# Designing a minibinder against a DUF6993 protein

The starting design is an 86-residue helical minibinder that rests two helices and two loops against a DUF6993 domain-containing protein from Microbacteriaceae. Nothing here is measured experimentally; structures and binding effects alike are computational predictions.

Target sequence: MAFVPGGTAQQNLPIFAQTVASVWSGPDQVHGRAYIDALVADGFSKADMQVTNDETTIGRAVESLQFSVRLGDECLIGQVGPTIASPVTEVAPGLVSGGCLIGQTRPINW

Starting binder: QKYKKEIKKEFNEIIEQIEKEEKANGGKVIVASNSAFDKVKDAVEKGEIKDKKVEEVFKEFKSQIKTSKKYIKAFKEIMDILEKEQ

A model of the two together, with the target as the first chain:
């Protein structure tokens, strides 16, 4: 599967899901940077992404880690976590306020 | 008791954002970040929340994409538990 330049979230869902599954199968299952970097390597724009923290404020593993890519008015959403059997990936509406996820996210500053 | 106020404040702020967004988008269900639940988990880990029912709420809302409806449901269940623990 390959990135669909100028494509919709639905058109790009197959490559998004494949990339998420690949990172999940490796050593970085709950490391948000790994998902962001893999999606950038596919051709998705980092500027259109959001990701949540790997750890809580006191340094414990989070229950879930979410990340997203905005494509037009839709979003590709991924979610992983240490207690799930496999990643969840889906298309969701983009926010009128911008981005994909309401609530706290982490700066993508690398 | 301070942790309860901080958790309630954060959840209420996110719920207000959800309500504004859904009103602006014609009522479409949106996705909320799970990050606010990290504060509940930390409070449990520190022993500030000692109620096993809160742990059961987390078990039922395992790592899945949190739609706005699931987020609000989980928040209400946690707040209901915390109010009983006065």
């Amino acid at each position: 599967m390959a990135f669909v330049p100028g494509g919709t979230a639905q058109q790009n869902l197959p490559i998004f899901a494949q990339t998420v599954a690949s990172v999940w199968s490796g050593p970085d299952q709950v490391h948000g940077r790994a998902y962001i970097d893999a999606l950038v390597a596919d051709g998705f724009s980092k500027a259109d992404m959001q990701v949540t923290n790997d750890e809580t404020t006191i340094g414990r593993a989070v229950e879930s880690l979410q990340f997203s890519v905005r494509l037009g008015d839709e979003c590709l959403i991924g979610q992983v976590g240490p207690t799930i059997a496999s990643p969840v990936t889906e298309v969701a509406p983009g926010l009128v306020s911008g981005g994909c996820l309401i609530g706290q996210t982490r700066p993508i500053n690398w | 008791q301070k942790y309860k106020k901080e958790i309630k404040k954060e959840f209420n702020e996110i719920i207000e954002q959800i309500e504004k967004e859904e009103k602006a988008n014609g009522g479409k269900v949106i996705v909320a970040s799970n990050s606010a639940f990290d504060k509940v988990k930390d409070a449990v880990e520190k022993g500030e929340i000692k109620d096993k029912k809160v742990e059961e709420v987390f078990k039922e809302f395992k790592s899945q994409i949190k739609t706005s409806k699931k987020y609000i449901k989980a928040f209400k269940e946690i707040m209901d538990i915390l109010e009983k623990e006065q």

On the binder's first helix, Gln17 and Ile18 lean on target Ile102, while Glu21 hydrogen-bonds to target Val96 and Ser97. In the following loop, Val31 and Ser33 pair backbones with target Ile102. Asp42, on the second helix, hydrogen-bonds to the target's Thr56–Ile58 loop. Ile65, in a later loop, covers target strand residues Ile77, Gln79, Val88 and Glu90.

Residues belong to the binder unless marked as the target's. Each mutant is compared with the current lead, initially this design.

1. Is the I30M, D38M, D42R mutant predicted to be the better binder? No, it is predicted to be far worse. Met30 trades target Leu95 for Ile77 and Leu101, while Met38 and Arg42 find no lasting partner. Removing both acids probably loosens the second helix.

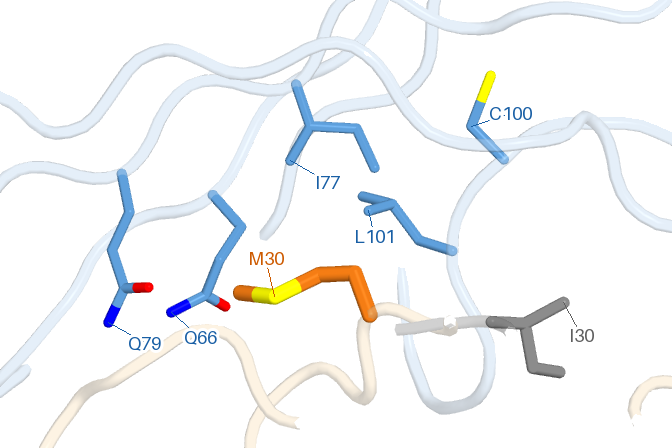
I30M near target Ile77 and Leu101, with the old binder overlaid on the new pose, the old side chain gray, the new one orange and target residues blue. Dashes in these pictures mark polar contacts in a single prediction; the text goes by what most predictions agree on, which may be fewer bonds.

2. Would you expect E21F, N25Y and E45D to improve or spoil binding? They are predicted to spoil it badly. No reliable pose emerges, so the new contacts are unknown, but phenylalanine cannot make the side-chain hydrogen bonds that tie Glu21 to target Val96 and Ser97.

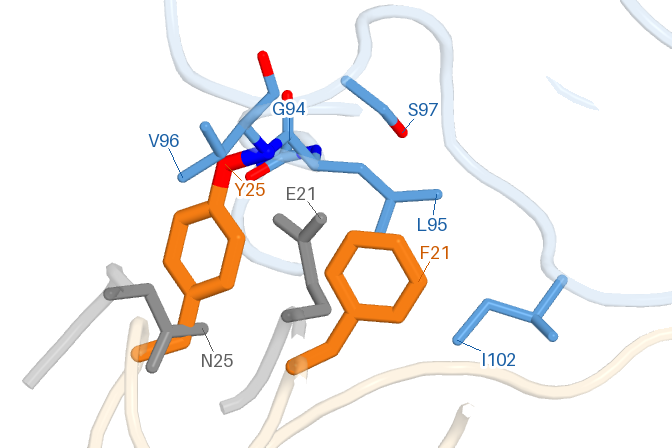
E21F and N25Y beside target Leu95, Val96 and Ser97.

3. Gain, loss or no change from A32S, E45K and I65P? A predicted loss. Ser32 settles against target Gln66, but Pro65 gives up the strand contacts of Ile65. Lys45 also puts a positive charge beside target Arg60, which probably repels it.

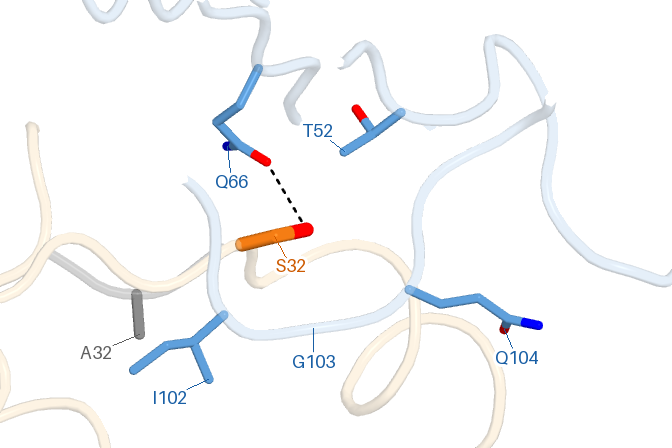
A32S near target Gln66 and Ile102, with the old binder overlaid on the new pose.

4. Is the E21A, K28I, A32L mutant predicted to bind better? No, much worse, and its placement is uncertain. Lys28 and Ala32 only graze the target in the current lead, so losing the Glu21 hydrogen bonds is a likely cause, though a bulkier Leu32 could contribute.

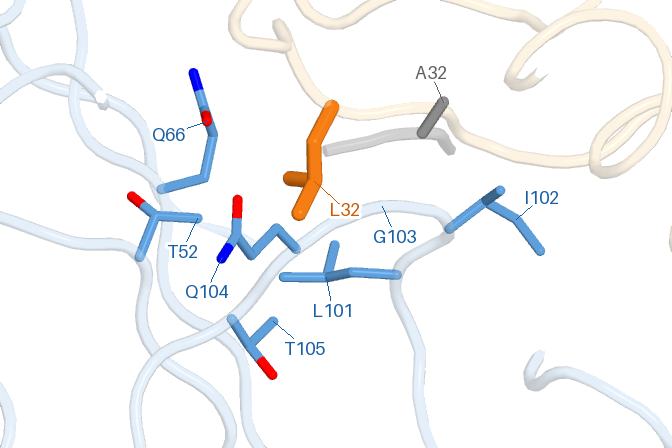
A32L among target Thr52, Gln66 and Ile102.

5. Do D38M, D42R and I65V tend to improve or spoil binding? They spoil predicted binding severely, leaving no dependable pose. The acids at 38 and 42 are replaced as in mutant 1, again suggesting that the target loop around Thr56 suits them better than methionine and arginine.

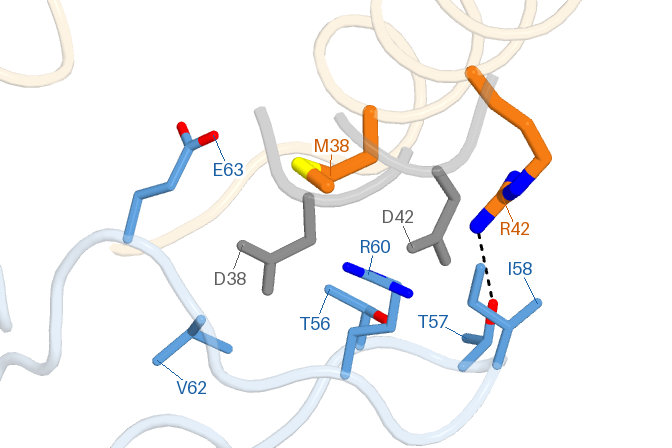
D42R and D38M beside target Thr56, Ile58 and Arg60.

6. Gain, loss or no change from N34T, D38T and D42E? A computed loss. Glu42 keeps hydrogen bonds to target Thr56 and Thr57 but misses the Ile58 backbone, perhaps because it is too long. Thr34 drops the bonds to target Ser64 and Gln66, and Thr38 no longer meets target Val62.

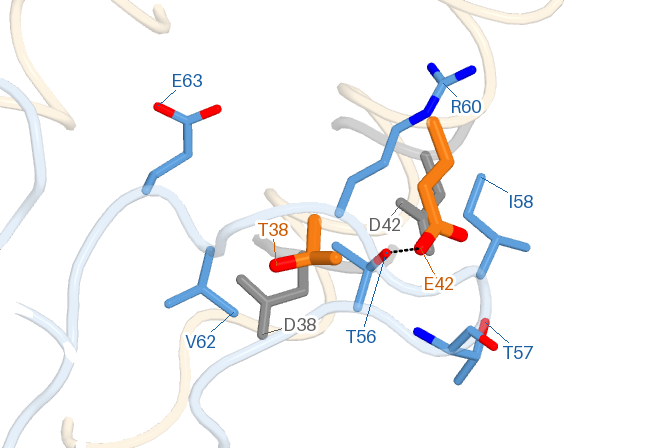
D42E and D38T near target Thr56, Thr57 and Val62.

7. Is the E21W, S63W, I65S mutant predicted to bind more tightly? No, far more weakly. It cannot be placed with confidence, but chemistry suggests two costs: tryptophan lacks the carboxylate of Glu21, and serine offers the target strands little nonpolar surface.

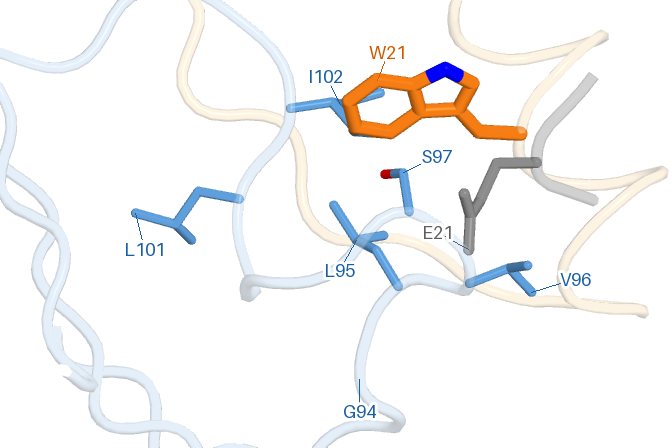
E21W beside target Val96, Ser97 and Ile102.

8. Would N25H, D42G and I65V help or harm binding? They are predicted to harm it. His25 reaches target Pro93, but Gly42 has no side chain to hold the target's Thr56 loop. Val65, one carbon smaller than isoleucine, keeps target Gln79 and Val88 while losing Ile77 and Glu90.

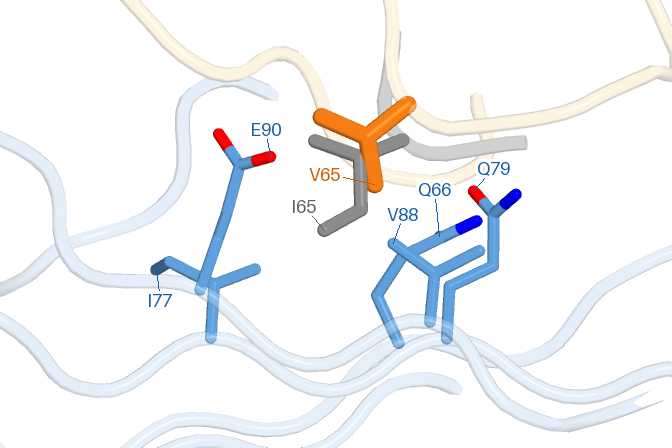
I65V facing target Ile77, Gln79, Val88 and Glu90.

9. Gain, loss or no change from D38V, D42H and I65S? A large predicted loss. His42 touches target Ile58 without aspartate's hydrogen bonds, Val38 loses target Val62, and Ser65 merely brushes target Gln79. New hydrogen bonds from Asn25 and Ser33 apparently cannot compensate.

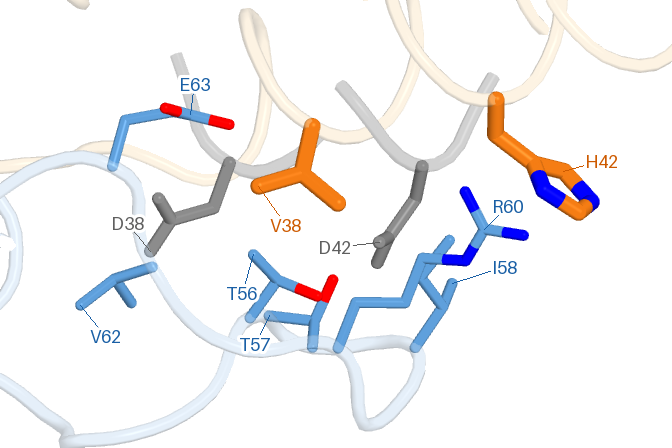
D42H and D38V near target Thr56, Ile58 and Val62.

10. Is the I18W, K46Y, I65V mutant predicted to be the better binder? No, it is predicted to be worse. Trp18 and Tyr46 keep their respective target partners, Ile102 and Ile58. The likelier cost lies on the strands, where Val65 hardly makes contact and Gln64 loses its backbone bond to target Gln79.

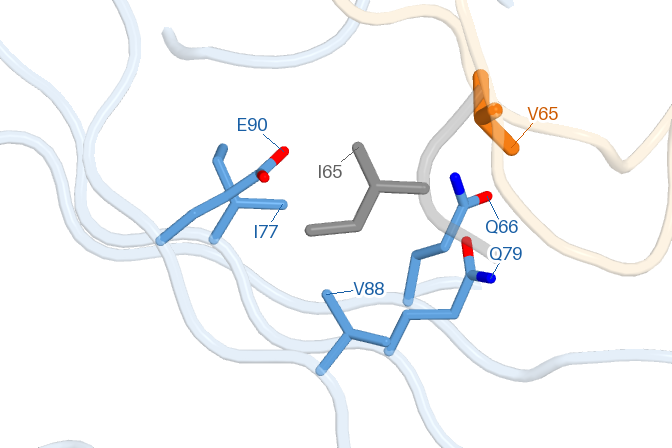
I65V beside target Gln79 and Val88.

11. Can you tell whether S35L, D42N and S63V improve or spoil binding? They spoil it, by prediction. Leu35 lacks the hydroxyl that bonds Ser35 to the backbone of target Gln104. Asn42 still hydrogen-bonds to target Thr56 and Thr57, but gives up aspartate's charge and its bonds to that loop's backbone. Either change could matter.

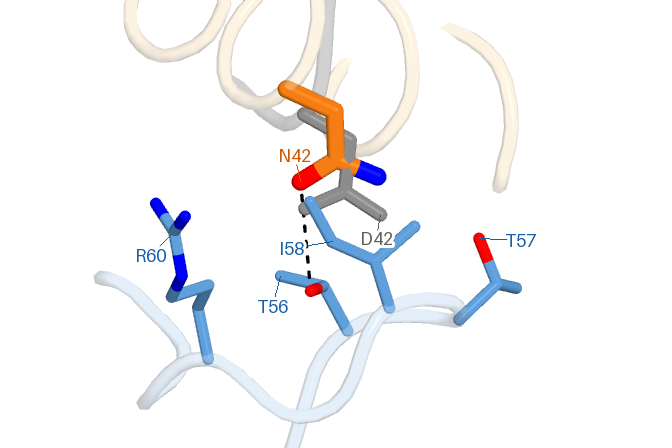
D42N beside target Thr56, Thr57 and Ile58.

12. Gain, loss or no change from S33E, K41Y and S63T? A modelled loss. Glu33 bonds to target Ser64 and Gln66, abandoning the backbone pairing with target Ile102. Tyr41 replaces a salt bridge to target Glu63 with a hydrogen bond. A small residue at 33 may keep the binder's loop aligned.

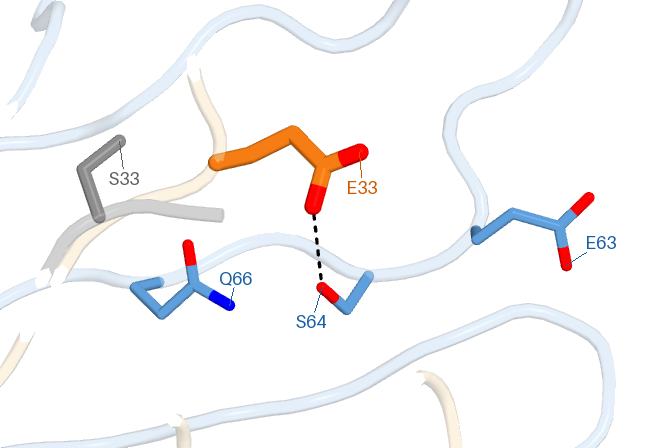
S33E near target Ser64 and Gln66, with the old binder overlaid on the new pose.

13. Is the S33H, N34H, D42S mutant expected to bind better? No, worse. Position 33 again loses its pairing with target Ile102 on growing larger. His34 forfeits the bonds to target Ser64 and Gln66, and Ser42 only skims target Ile58, so the blame cannot be assigned to one mutation.

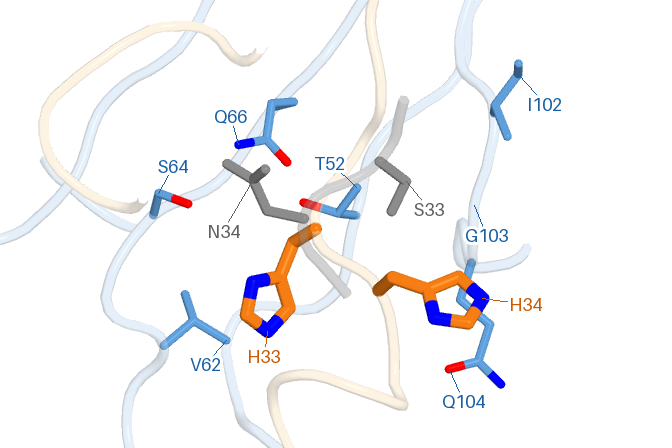
S33H and N34H among target Ser64, Gln66 and Ile102.

14. Do D42N, E45K and Q64T tend to strengthen or weaken binding? They are predicted to weaken it greatly. Asn42 leaves target Thr56 for Arg60, Lys45 brings a like charge near that arginine, and Thr64 loses the backbone bond to target Gln79. A more positive second helix seems poorly matched to this surface.

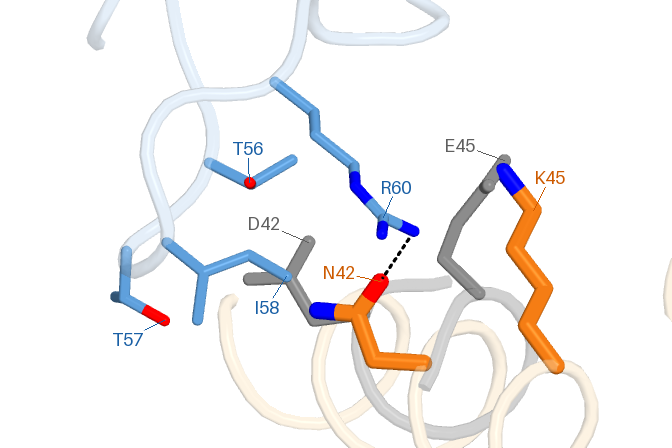
D42N and E45K near target Thr56 and Arg60.

15. Gain, loss or no change from D38E, S63G and I65L? A predicted gain, and this mutant becomes the current lead. Where Asp38 simply rests on target Thr56 and Val62, the longer Glu38 forms a salt bridge with target Arg60 and bonds to the backbone of target Glu63 and Ser64. Asp42 now pairs with that arginine too. Leu65 preserves the strand contacts, and Gly63 stays peripheral. Glutamate's reach is a plausible explanation, though it is not tested alone.

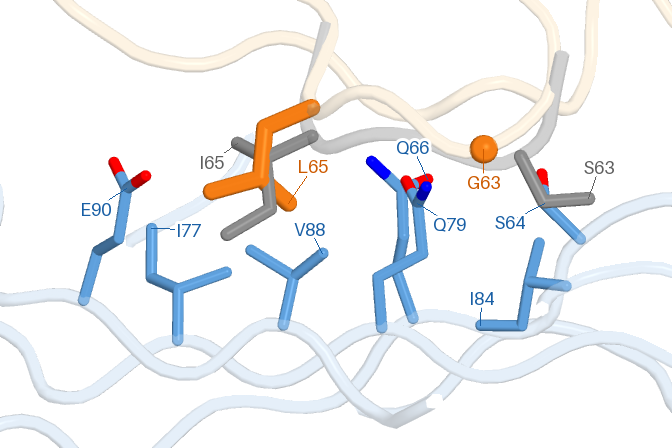
I65L and S63G near target Ile77, Gln79, Ile84 and Val88.

16. Is the Q17K, K39E, L65F mutant predicted to bind better than this new lead? No, worse. Lys17 still rests on target Ile102, and Phe65 keeps the strand contacts while adding target Gly78. Glu39, however, loses lysine's hydrogen bond to target Gln104, and Asn34 no longer lies against target Gln66. These losses may outweigh anything the ring adds.

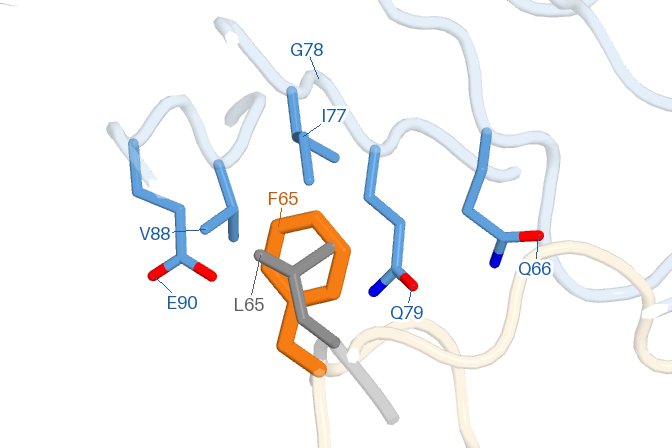
L65F facing target Ile77, Gly78 and Gln79.

17. Would you expect I30Y, K62D and Q64R to improve or spoil binding? They spoil predicted binding badly. The pose shifts, with Tyr30 bonding to target Glu90 and Val31 leaving target Ile77 and Leu101. Asp62 sits near the like-charged target Glu63, and Arg64 loses the backbone bond to target Gln79. Both displacement and repulsion probably contribute.

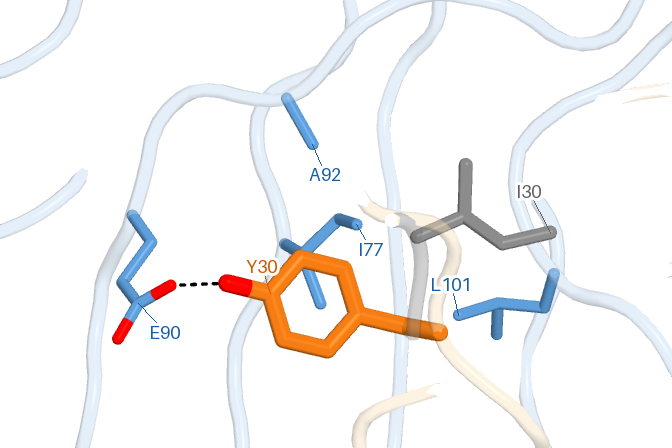
I30Y near target Ile77, Glu90 and Ala92, with the old binder overlaid on the new pose.

18. Gain, loss or no change from I14Q, I30L and K66P? A large predicted gain, and all three mutations join the current lead. Gln14 lies against target Ile102 and Gly103, where Ile14 scarcely reaches. Leu30 keeps target Leu95 but releases Ile102. Pro66 makes little contact itself, yet nearby Phe61 gains a backbone bond to target Gln79, and Lys62 meets target Glu63. Proline may stiffen the loop after the third helix, but the contacts do not single out a cause.

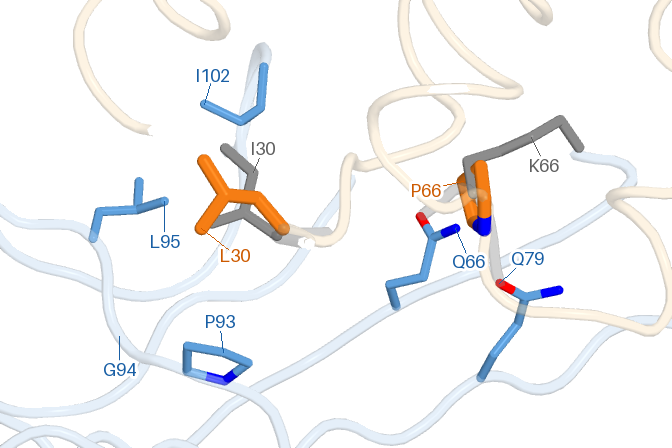
I30L and K66P with target Leu95, Ile102, Gln66 and Gln79.

19. Is the N34L, K39Q, K62Y mutant predicted to be the better binder? No, it is predicted to be worse. Leu34 cannot hydrogen-bond to target Ser64 as asparagine does, and Gln39 loses the bond to target Gln104. Tyr62 spreads onto target Ser64 and Ile84, but the salt bridges from positions 41 and 62 to target Glu63 vanish. Extra packing seems a poor exchange for these polar links.

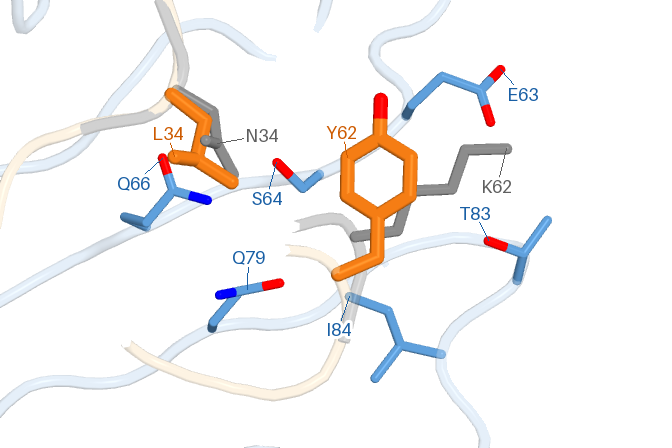
K62Y and N34L near target Glu63, Ser64 and Gln66.

The best design overall is mutant 18, which carries I14Q, I30L, D38E, S63G, I65L and K66P and is predicted to bind far better than the start.

Final binder: QKYKKEIKKEFNEQIEQIEKEEKANGGKVLVASNSAFEKVKDAVEKGEIKDKKVEEVFKEFKGQLPTSKKYIKAFKEIMDILEKEQ

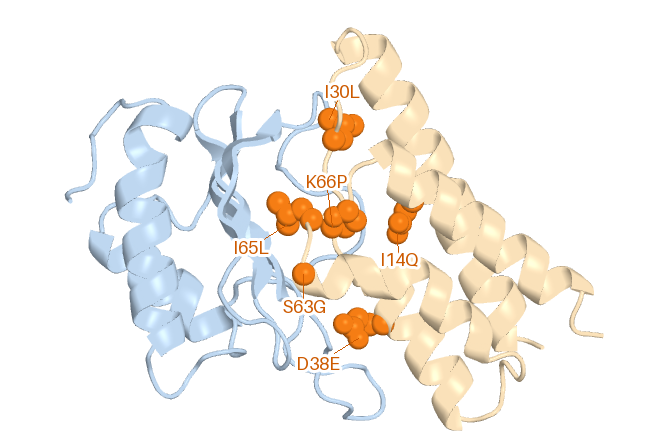
The final complex, with the target pale blue, the binder pale orange and side chains that differ from the start as orange spheres.

What does this target want from a binder? Because the mutations come in groups, each preference is an inference. Along the target's Leu95–Gln104 loop, the predictions favor a hydrogen-bonding Glu21, packing from Gln14, Gln17 and Ile18, branched nonpolar residues at 30 and 31, and small, polar Ser33 and Ser35. Across target Thr56–Ser64, they favor Asn34 and matched charges: Glu38 and Asp42 for target Arg60, Lys41 and Lys62 for target Glu63. On the strands they favor leucine or isoleucine at 65, possibly supported by Pro66.

The predictions argue against replacing Glu21 or Asp42, enlarging Ser33, shrinking residue 65, putting methionine or tyrosine at 30, and placing like charges beside target Arg60 or Glu63.